# Side-chain changes in a minibinder against a thioredoxin-like protein

The target is a thioredoxin-like fold domain-containing protein from Chloroflexota.

Target sequence, possibly one domain of the protein: MPVVRVISALGCRPCERVKIRLEEIQGRHPDLVIDHVDMLTDEGVALSARHRIWTLPTLIIDDAIVAEGDVELPDLEAVLGFVPSGS

Starting minibinder sequence: NKESWKEAVGEQYKILIKQLEDVLEKVKKGKSEIKTEEDAKEFAYSLMQEMENVIRSFKDLSESEREELFEIMMALKLALRKFLREVLKELKQ

All structures and effects on binding described here are inferred by computation, not observed in experiments.

1. The first step combines Tyr45→Ser in binder helix 2 with Leu80→Val in helix 3. In the parent, the best design so far, Tyr45 rests against target loop residues Ala9, Gly11, Cys12 and Leu56, and Leu80 against target Leu40. For binding, the pair is predicted to be severely detrimental and is discarded. The variant cannot be placed reliably on the target. Both side chains shrink, so lost packing at either site could be responsible.

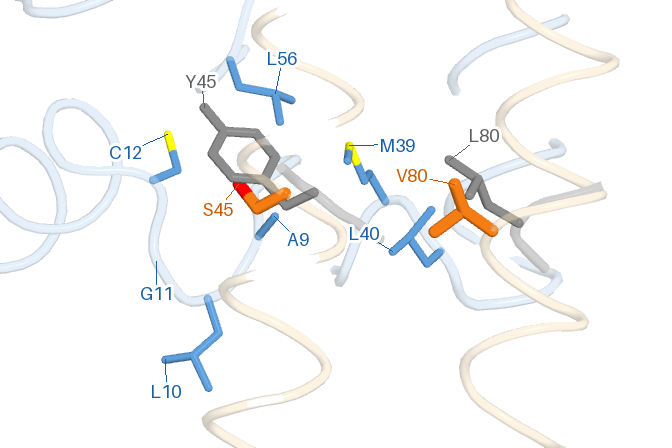
Tyr45→Ser and Leu80→Val near target Cys12, Leu40 and Leu56, with old side chains gray, new ones orange and target residues blue. Throughout, dashed lines are the polar contacts of just the one model drawn; the text goes by what most predictions agree on, which may be fewer bonds.

2. Phe70→Trp enlarges a helix 3 ring that lies against target Arg52 and Trp54. Modelled engagement of the target wanes, and Phe70 stays. The indole also reaches target Ser48 and Ile53, while binder Arg81 gains target Val45. These added contacts do not explain the decline, though the larger ring may fit less comfortably.

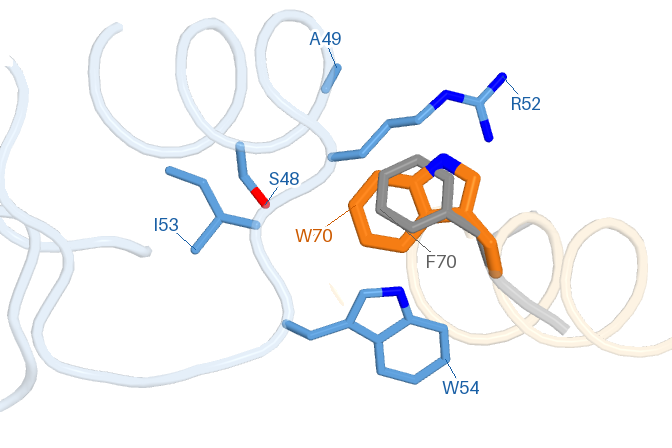
Phe70→Trp beside target Ser48, Arg52, Ile53 and Trp54.

3. Tyr45→Phe removes the hydroxyl from the ring facing target Ala9, Gly11, Cys12 and Leu56, while Leu80→Ile reshapes a side chain touching target Leu40. The complex is predicted to form far less readily, and neither change is kept. No dependable arrangement of the two proteins emerges, and this step cannot separate the missing hydroxyl from the altered branching.

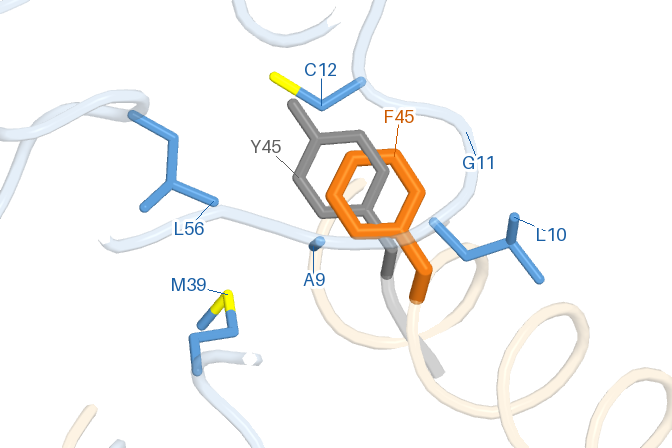
Tyr45→Phe with target Ala9 to Cys12, Met39 and Leu56.

4. Lys77→Glu and Leu84→Phe both fall in helix 3. Lys77 hydrogen-bonds to target Ser48 and the Ile53 backbone, and Leu84 touches target Leu40. The binder is expected to bind much more loosely, so the parent stands. Its placement is too uncertain to assign contacts. Glutamate cannot donate hydrogen bonds as lysine does, and phenylalanine may crowd Leu40; either could account for the loss.

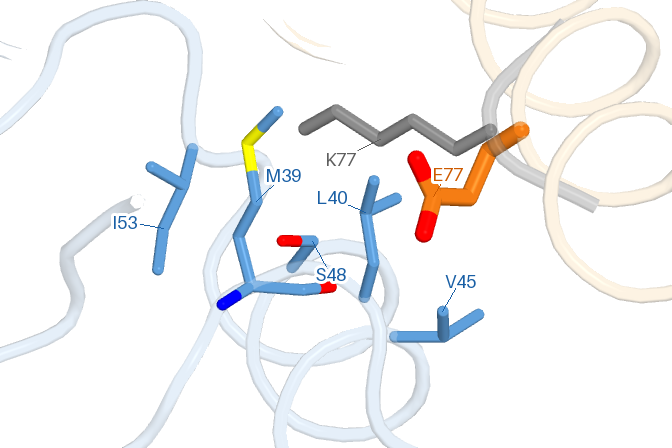
Lys77→Glu, with the variant overlaid on the parent's pose, near target Ser48 and Ile53.

5. In helix 2, Glu42→Asp shortens a side chain lying on target Leu10, and Glu52→Lys reverses a charge that grazes target Trp54. The predicted effect on binding is neutral, and the pair is not adopted. Asp42 only brushes Leu10, and Lys52 has no lasting partner. Binder Glu38 and Lys41 lose Leu10, while Tyr45 trades target Gly11 for Leu10 and a hydrogen bond to Asp38, so gains may offset losses.

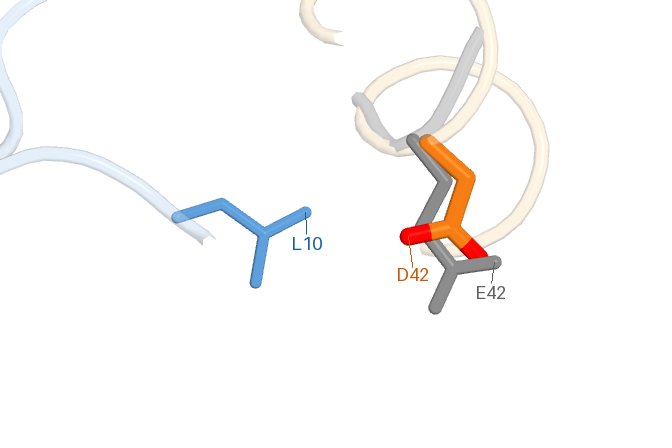
Glu42→Asp beside target Leu10, with the parent overlaid on the variant's pose.

6. Arg66→Tyr and Glu67→Gln alter helix 3 residues in marginal contact with target Trp54 and Arg52, respectively. Computed engagement weakens, and both are dropped. Tyr66 stays peripheral, while Gln67 hydrogen-bonds to Arg52. The contacts offer no clear cause, although the changes might disturb charge interactions within the binder.

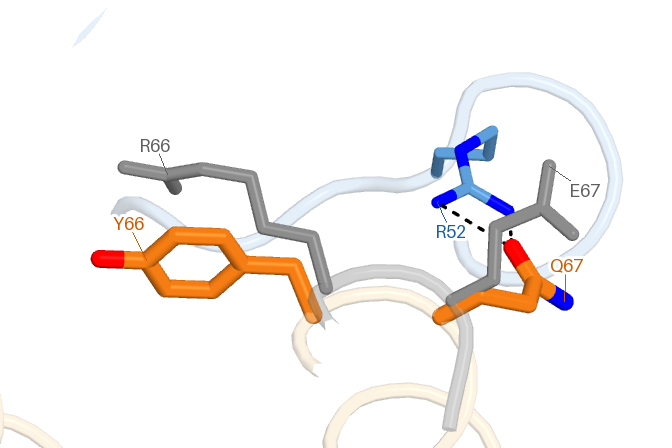
Glu67→Gln and Arg66→Tyr with target Arg52.

7. Ala44→Gly removes a helix 2 methyl group that skims target Leu40, and Lys77→Gln replaces the lysine bonded to target Ser48 and the Ile53 backbone. The complex is predicted to form more readily, and this variant becomes the parent. Gln77 keeps the Ser48 bond, hydrogen-bonds to the target Met39 backbone and lies against Met39 and Val45. Binder Arg81 gains target Val45, while binder Met73 loses target Trp54. An amide, both donor and acceptor, may suit this junction of loop and helix, but its contribution is not separated from the glycine's.

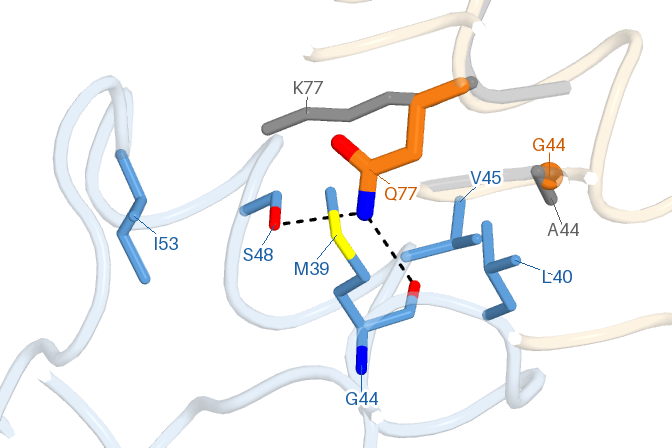
Lys77→Gln and Ala44→Gly among target Met39, Leu40, Val45 and Ser48.

8. Leu84→Val trims a helix 3 side chain that touches target Leu40. The binder is expected to bind more tightly, and the change is carried forward. Valine retains the contact, suggesting that a compact hydrophobic group covers Leu40 with less crowding. This agrees with step 4, where phenylalanine occupies the position, though not as the sole change.

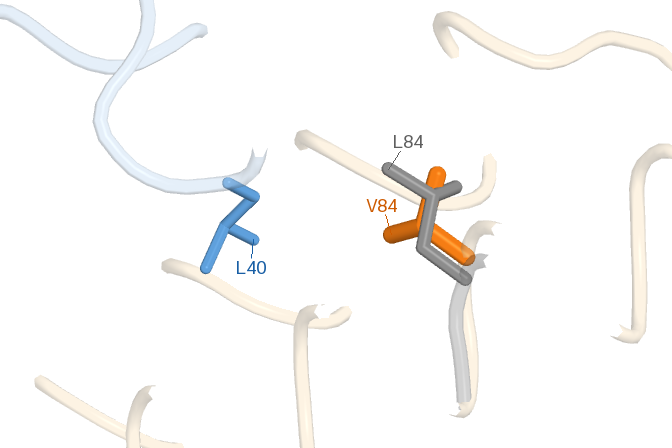
Leu84→Val next to target Leu40.

9. Glu71→Tyr and Arg81→Ile replace two charged helix 3 residues. Glu71 forms a salt bridge with target Arg52; Arg81 forms one with target Asp42 and runs along Thr41 and Val45. For binding, the pair is computed to be strongly detrimental and is rejected. Tyr71 hardly reaches Arg52, and Ile81 touches target Leu40, Thr41 and Val45. Binder Met74 gains Val45, but Met48 and Val84 lose target Met39 and Leu40, respectively. The new hydrophobic contacts apparently cannot repay the lost charge pairing and packing.

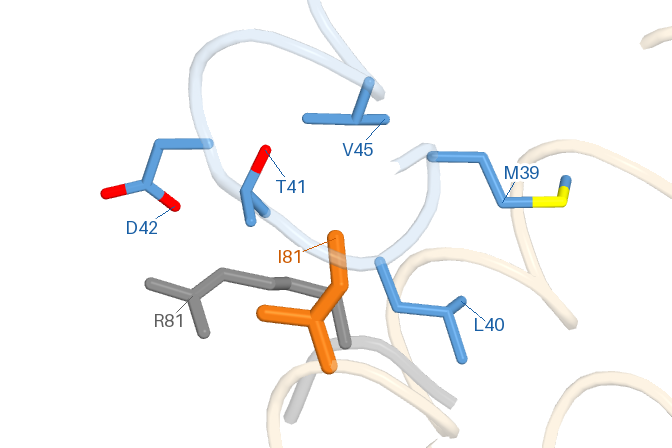
Arg81→Ile with target Leu40, Thr41, Asp42 and Val45.

10. Lys41→Leu and Glu42→Lys alter helix 2 neighbours that share target Leu10, with Lys41 also touching target Asp38 and Glu42 touching Gly11. Predicted engagement persists essentially unchanged, and the parent is retained. Leu41 adds target Leu40, while Lys42 keeps only Leu10. This edge seems to depend more on aliphatic contact than on charge.

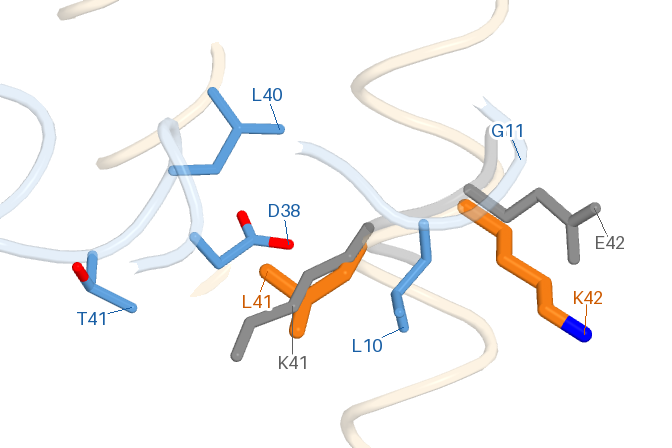
Lys41→Leu and Glu42→Lys near target Leu10, Asp38 and Leu40.

11. Glu42→Arg replaces the glutamate beside target Leu10 and Gly11, and Met73→Arg replaces a helix 3 residue with no stable target contact in the parent. The modelled complex forms more readily, and both changes pass into the new parent. Arg42 touches Leu10, while Arg73 lies against target Trp54 and hydrogen-bonds to the backbone of Ile53 and Trp54. Binder Gln77 loses target Val45. A long donor reaching the loop backbone is a plausible source of the gain, although neither change is tested alone.

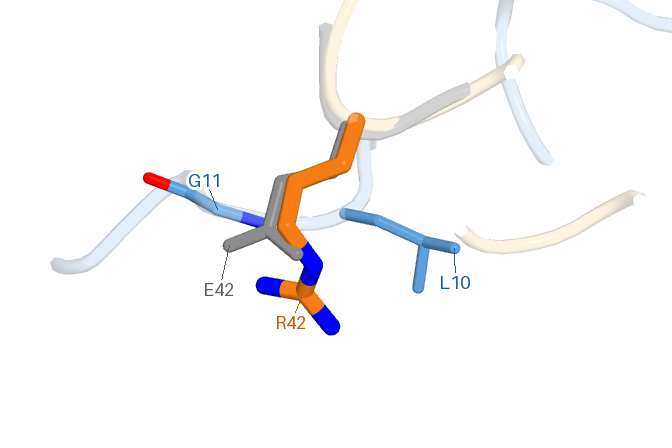
Glu42→Arg beside target Leu10 and Gly11.

12. Tyr45→Phe is now paired with Arg66→Ala. Tyr45 sits among target Ala9, Gly11, Cys12, Met39 and Leu56, whereas Arg66 only grazes target Trp54. The binder is expected to bind as before, and the pair is set aside. Phe45 preserves the ring's contacts and Ala66 remains marginal, so the hydroxyl appears dispensable. Suspicion for step 3 therefore shifts toward Leu80→Ile, although the parent differs.

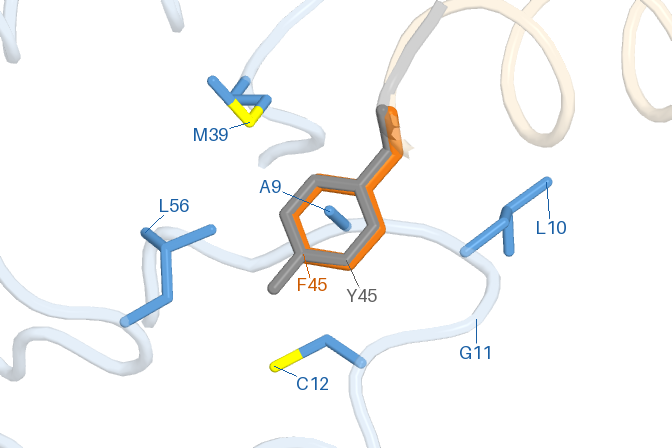
Tyr45→Phe among target Ala9, Gly11, Cys12, Met39 and Leu56.

13. Arg85→Glu reverses a helix 3 charge that pairs with target Asp42. As far as predicted binding goes, the change is neutral, and it is not kept. Glu85 has no persistent contact with the target. The lost bridge may matter little because binder Arg81 also pairs with Asp42.

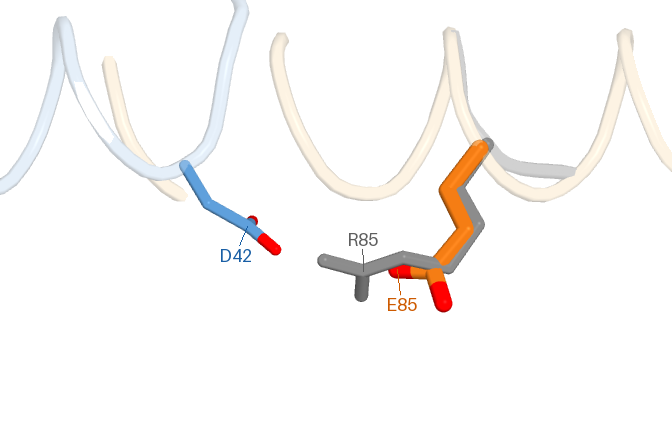
Arg85→Glu with target Asp42.

14. Phe70→Arg replaces the ring lying against target Arg52, Ile53 and Trp54, and Leu78→Phe enlarges a helix 3 residue that just reaches target Val45. Engagement wanes in the model, so the parent stands. Arg70 still touches Trp54 but brings positive charge close to Arg52, which loses its bridge to binder Glu71. Phe78 stays marginal, and binder Met74 gains Val45. Repulsion and lost aromatic packing are likely causes, though Phe78 cannot be excluded.

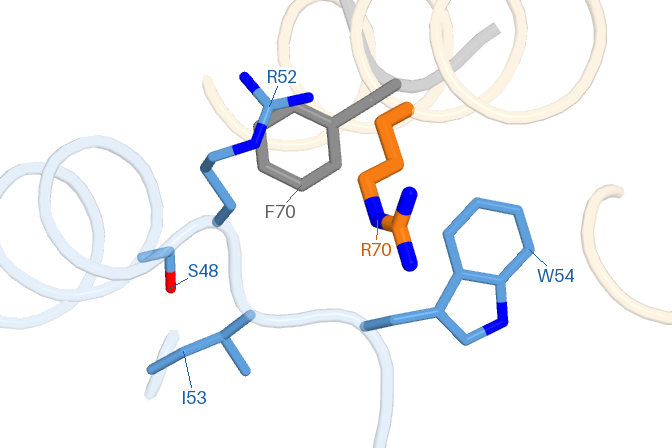
Phe70→Arg near target Arg52, Ile53 and Trp54.

15. Glu71→Lys reverses the charge paired with target Arg52, and Leu78→Ile reshapes the side chain skimming target Val45. The complex is predicted to form about as readily, and neither change is adopted. Ile78 settles against Val45, Lys71 leaves the interface, and binder Leu69 loses target Trp54. Either the bridge is worth little or the added packing compensates, which hints that Arg81 is the greater loss in step 9.

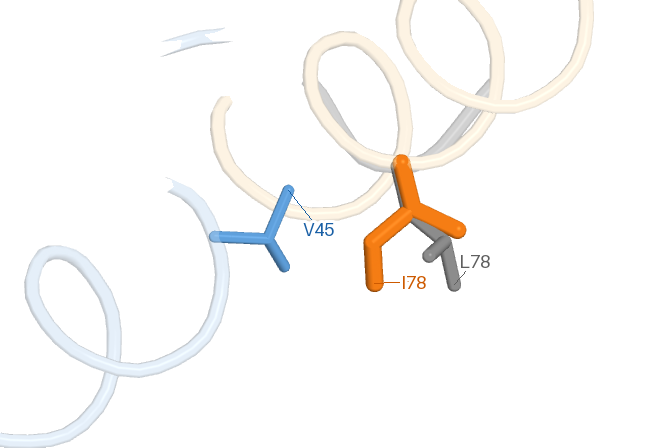
Leu78→Ile beside target Val45.

16. Arg73→Lys and Arg85→Lys both conserve charge. Arg73 bonds to the backbone of target Ile53 and Trp54, and Arg85 pairs with target Asp42. Expected binding is much as before, and the arginines stay. Lys73 keeps the Ile53 bond and the packing against Trp54, and Lys85 keeps the salt bridge. The hydrogen bond to Trp54 thus seems optional.

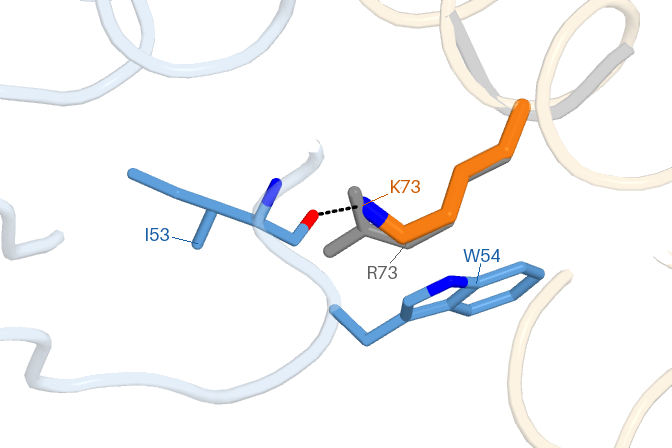
Arg73→Lys with target Ile53 and Trp54.

17. Arg42→Ile puts a branched hydrophobic residue where arginine meets target Leu10. The computed effect on binding is neutral, leaving the parent in place. Isoleucine makes the same contact, so positive charge here appears unnecessary, indirectly supporting Arg73 as the main contributor in step 11.

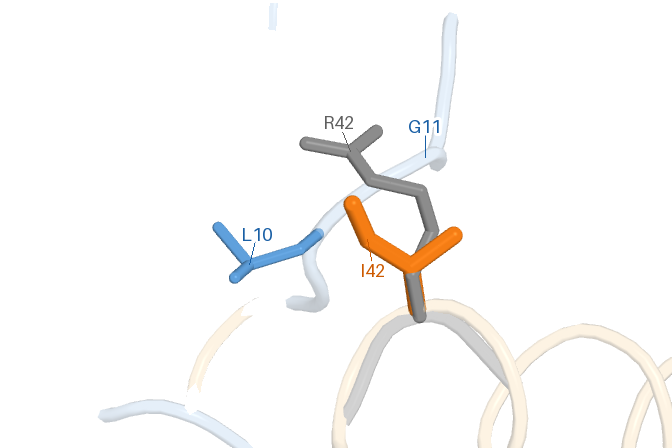
Arg42→Ile beside target Leu10 and Gly11.

18. Glu67→Leu replaces a helix 3 carboxylate that, in this parent, pairs with target Arg52. Modelled engagement holds steady, and the change is not retained. Leu67 scarcely reaches Arg52, and the bridge from binder Glu71 also disappears. These bridges probably contribute little, as is common for charge pairs exposed to water.

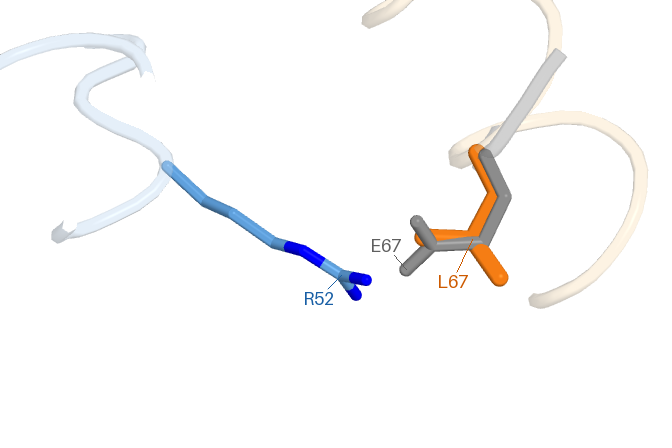
Glu67→Leu next to target Arg52.

19. Arg42→Lys and Arg85→Lys alter the residues touching target Leu10 and pairing with target Asp42, respectively. The complex is expected to form about as readily, and the parent remains. Lys42 maintains the Leu10 contact, while Lys85 this time only brushes Asp42, again suggesting that both positions are tolerant.

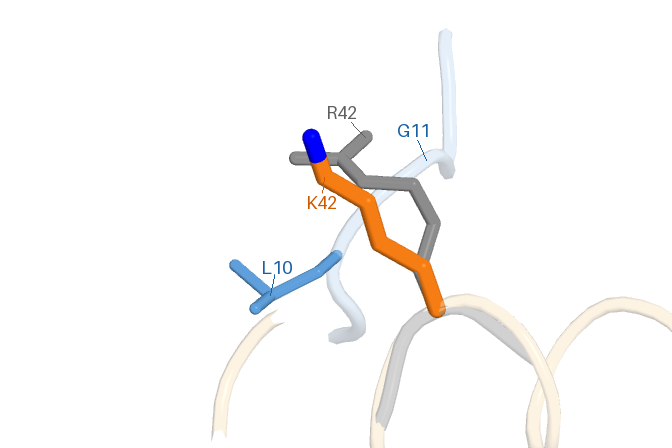
Arg42→Lys near target Leu10 and Gly11.

The best design overall comes from step 11. It carries Glu42→Arg, Ala44→Gly, Met73→Arg, Lys77→Gln and Leu84→Val, has a confidently modelled interface, and is predicted to bind far better than the starting design.

Final sequence: NKESWKEAVGEQYKILIKQLEDVLEKVKKGKSEIKTEEDAKRFGYSLMQEMENVIRSFKDLSESEREELFEIRMALQLALRKFVREVLKELKQ

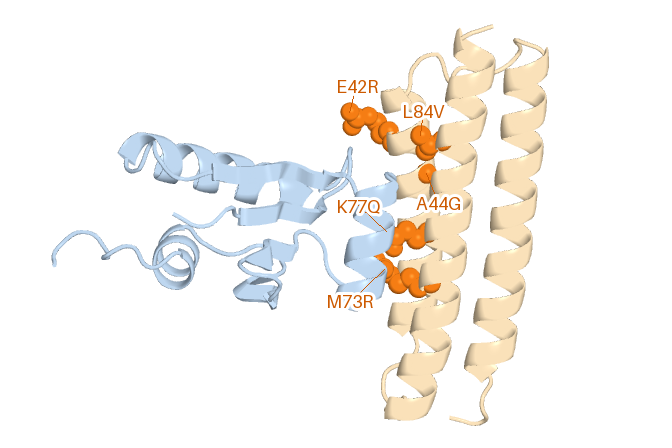
The whole final complex, with the target pale blue, the binder pale orange and side chains that differ from the start as orange spheres.

Against this target, the predictions favor hydrophobic packing combined with hydrogen bonds to loop backbones. On the binder, that means an aromatic ring at position 45, tyrosine or phenylalanine, facing target Cys12 and its neighbours, and phenylalanine at 70 against target Arg52 to Trp54. Over target Leu40 they favor leucine at binder position 80 and a compact valine at 84, the only gain traced to a single change. The preferred polar residues, inferred from paired changes, are arginine or lysine at 73 for the target Ile53 backbone, glutamine at 77 (introduced with Gly44) for target Met39 and Ser48, and arginine at 81 for target Asp42.

Binder positions 42 and 85 tolerate varied side chains, and the salt bridges to target Arg52 appear dispensable. The predictions disfavor tryptophan at binder position 70. With the caution due to paired changes, they also argue against serine at 45, tyrosine at 66 with glutamine at 67, arginine at 70, glutamate at 77, β-branched residues at 80, isoleucine at 81 and a bulky ring at 84.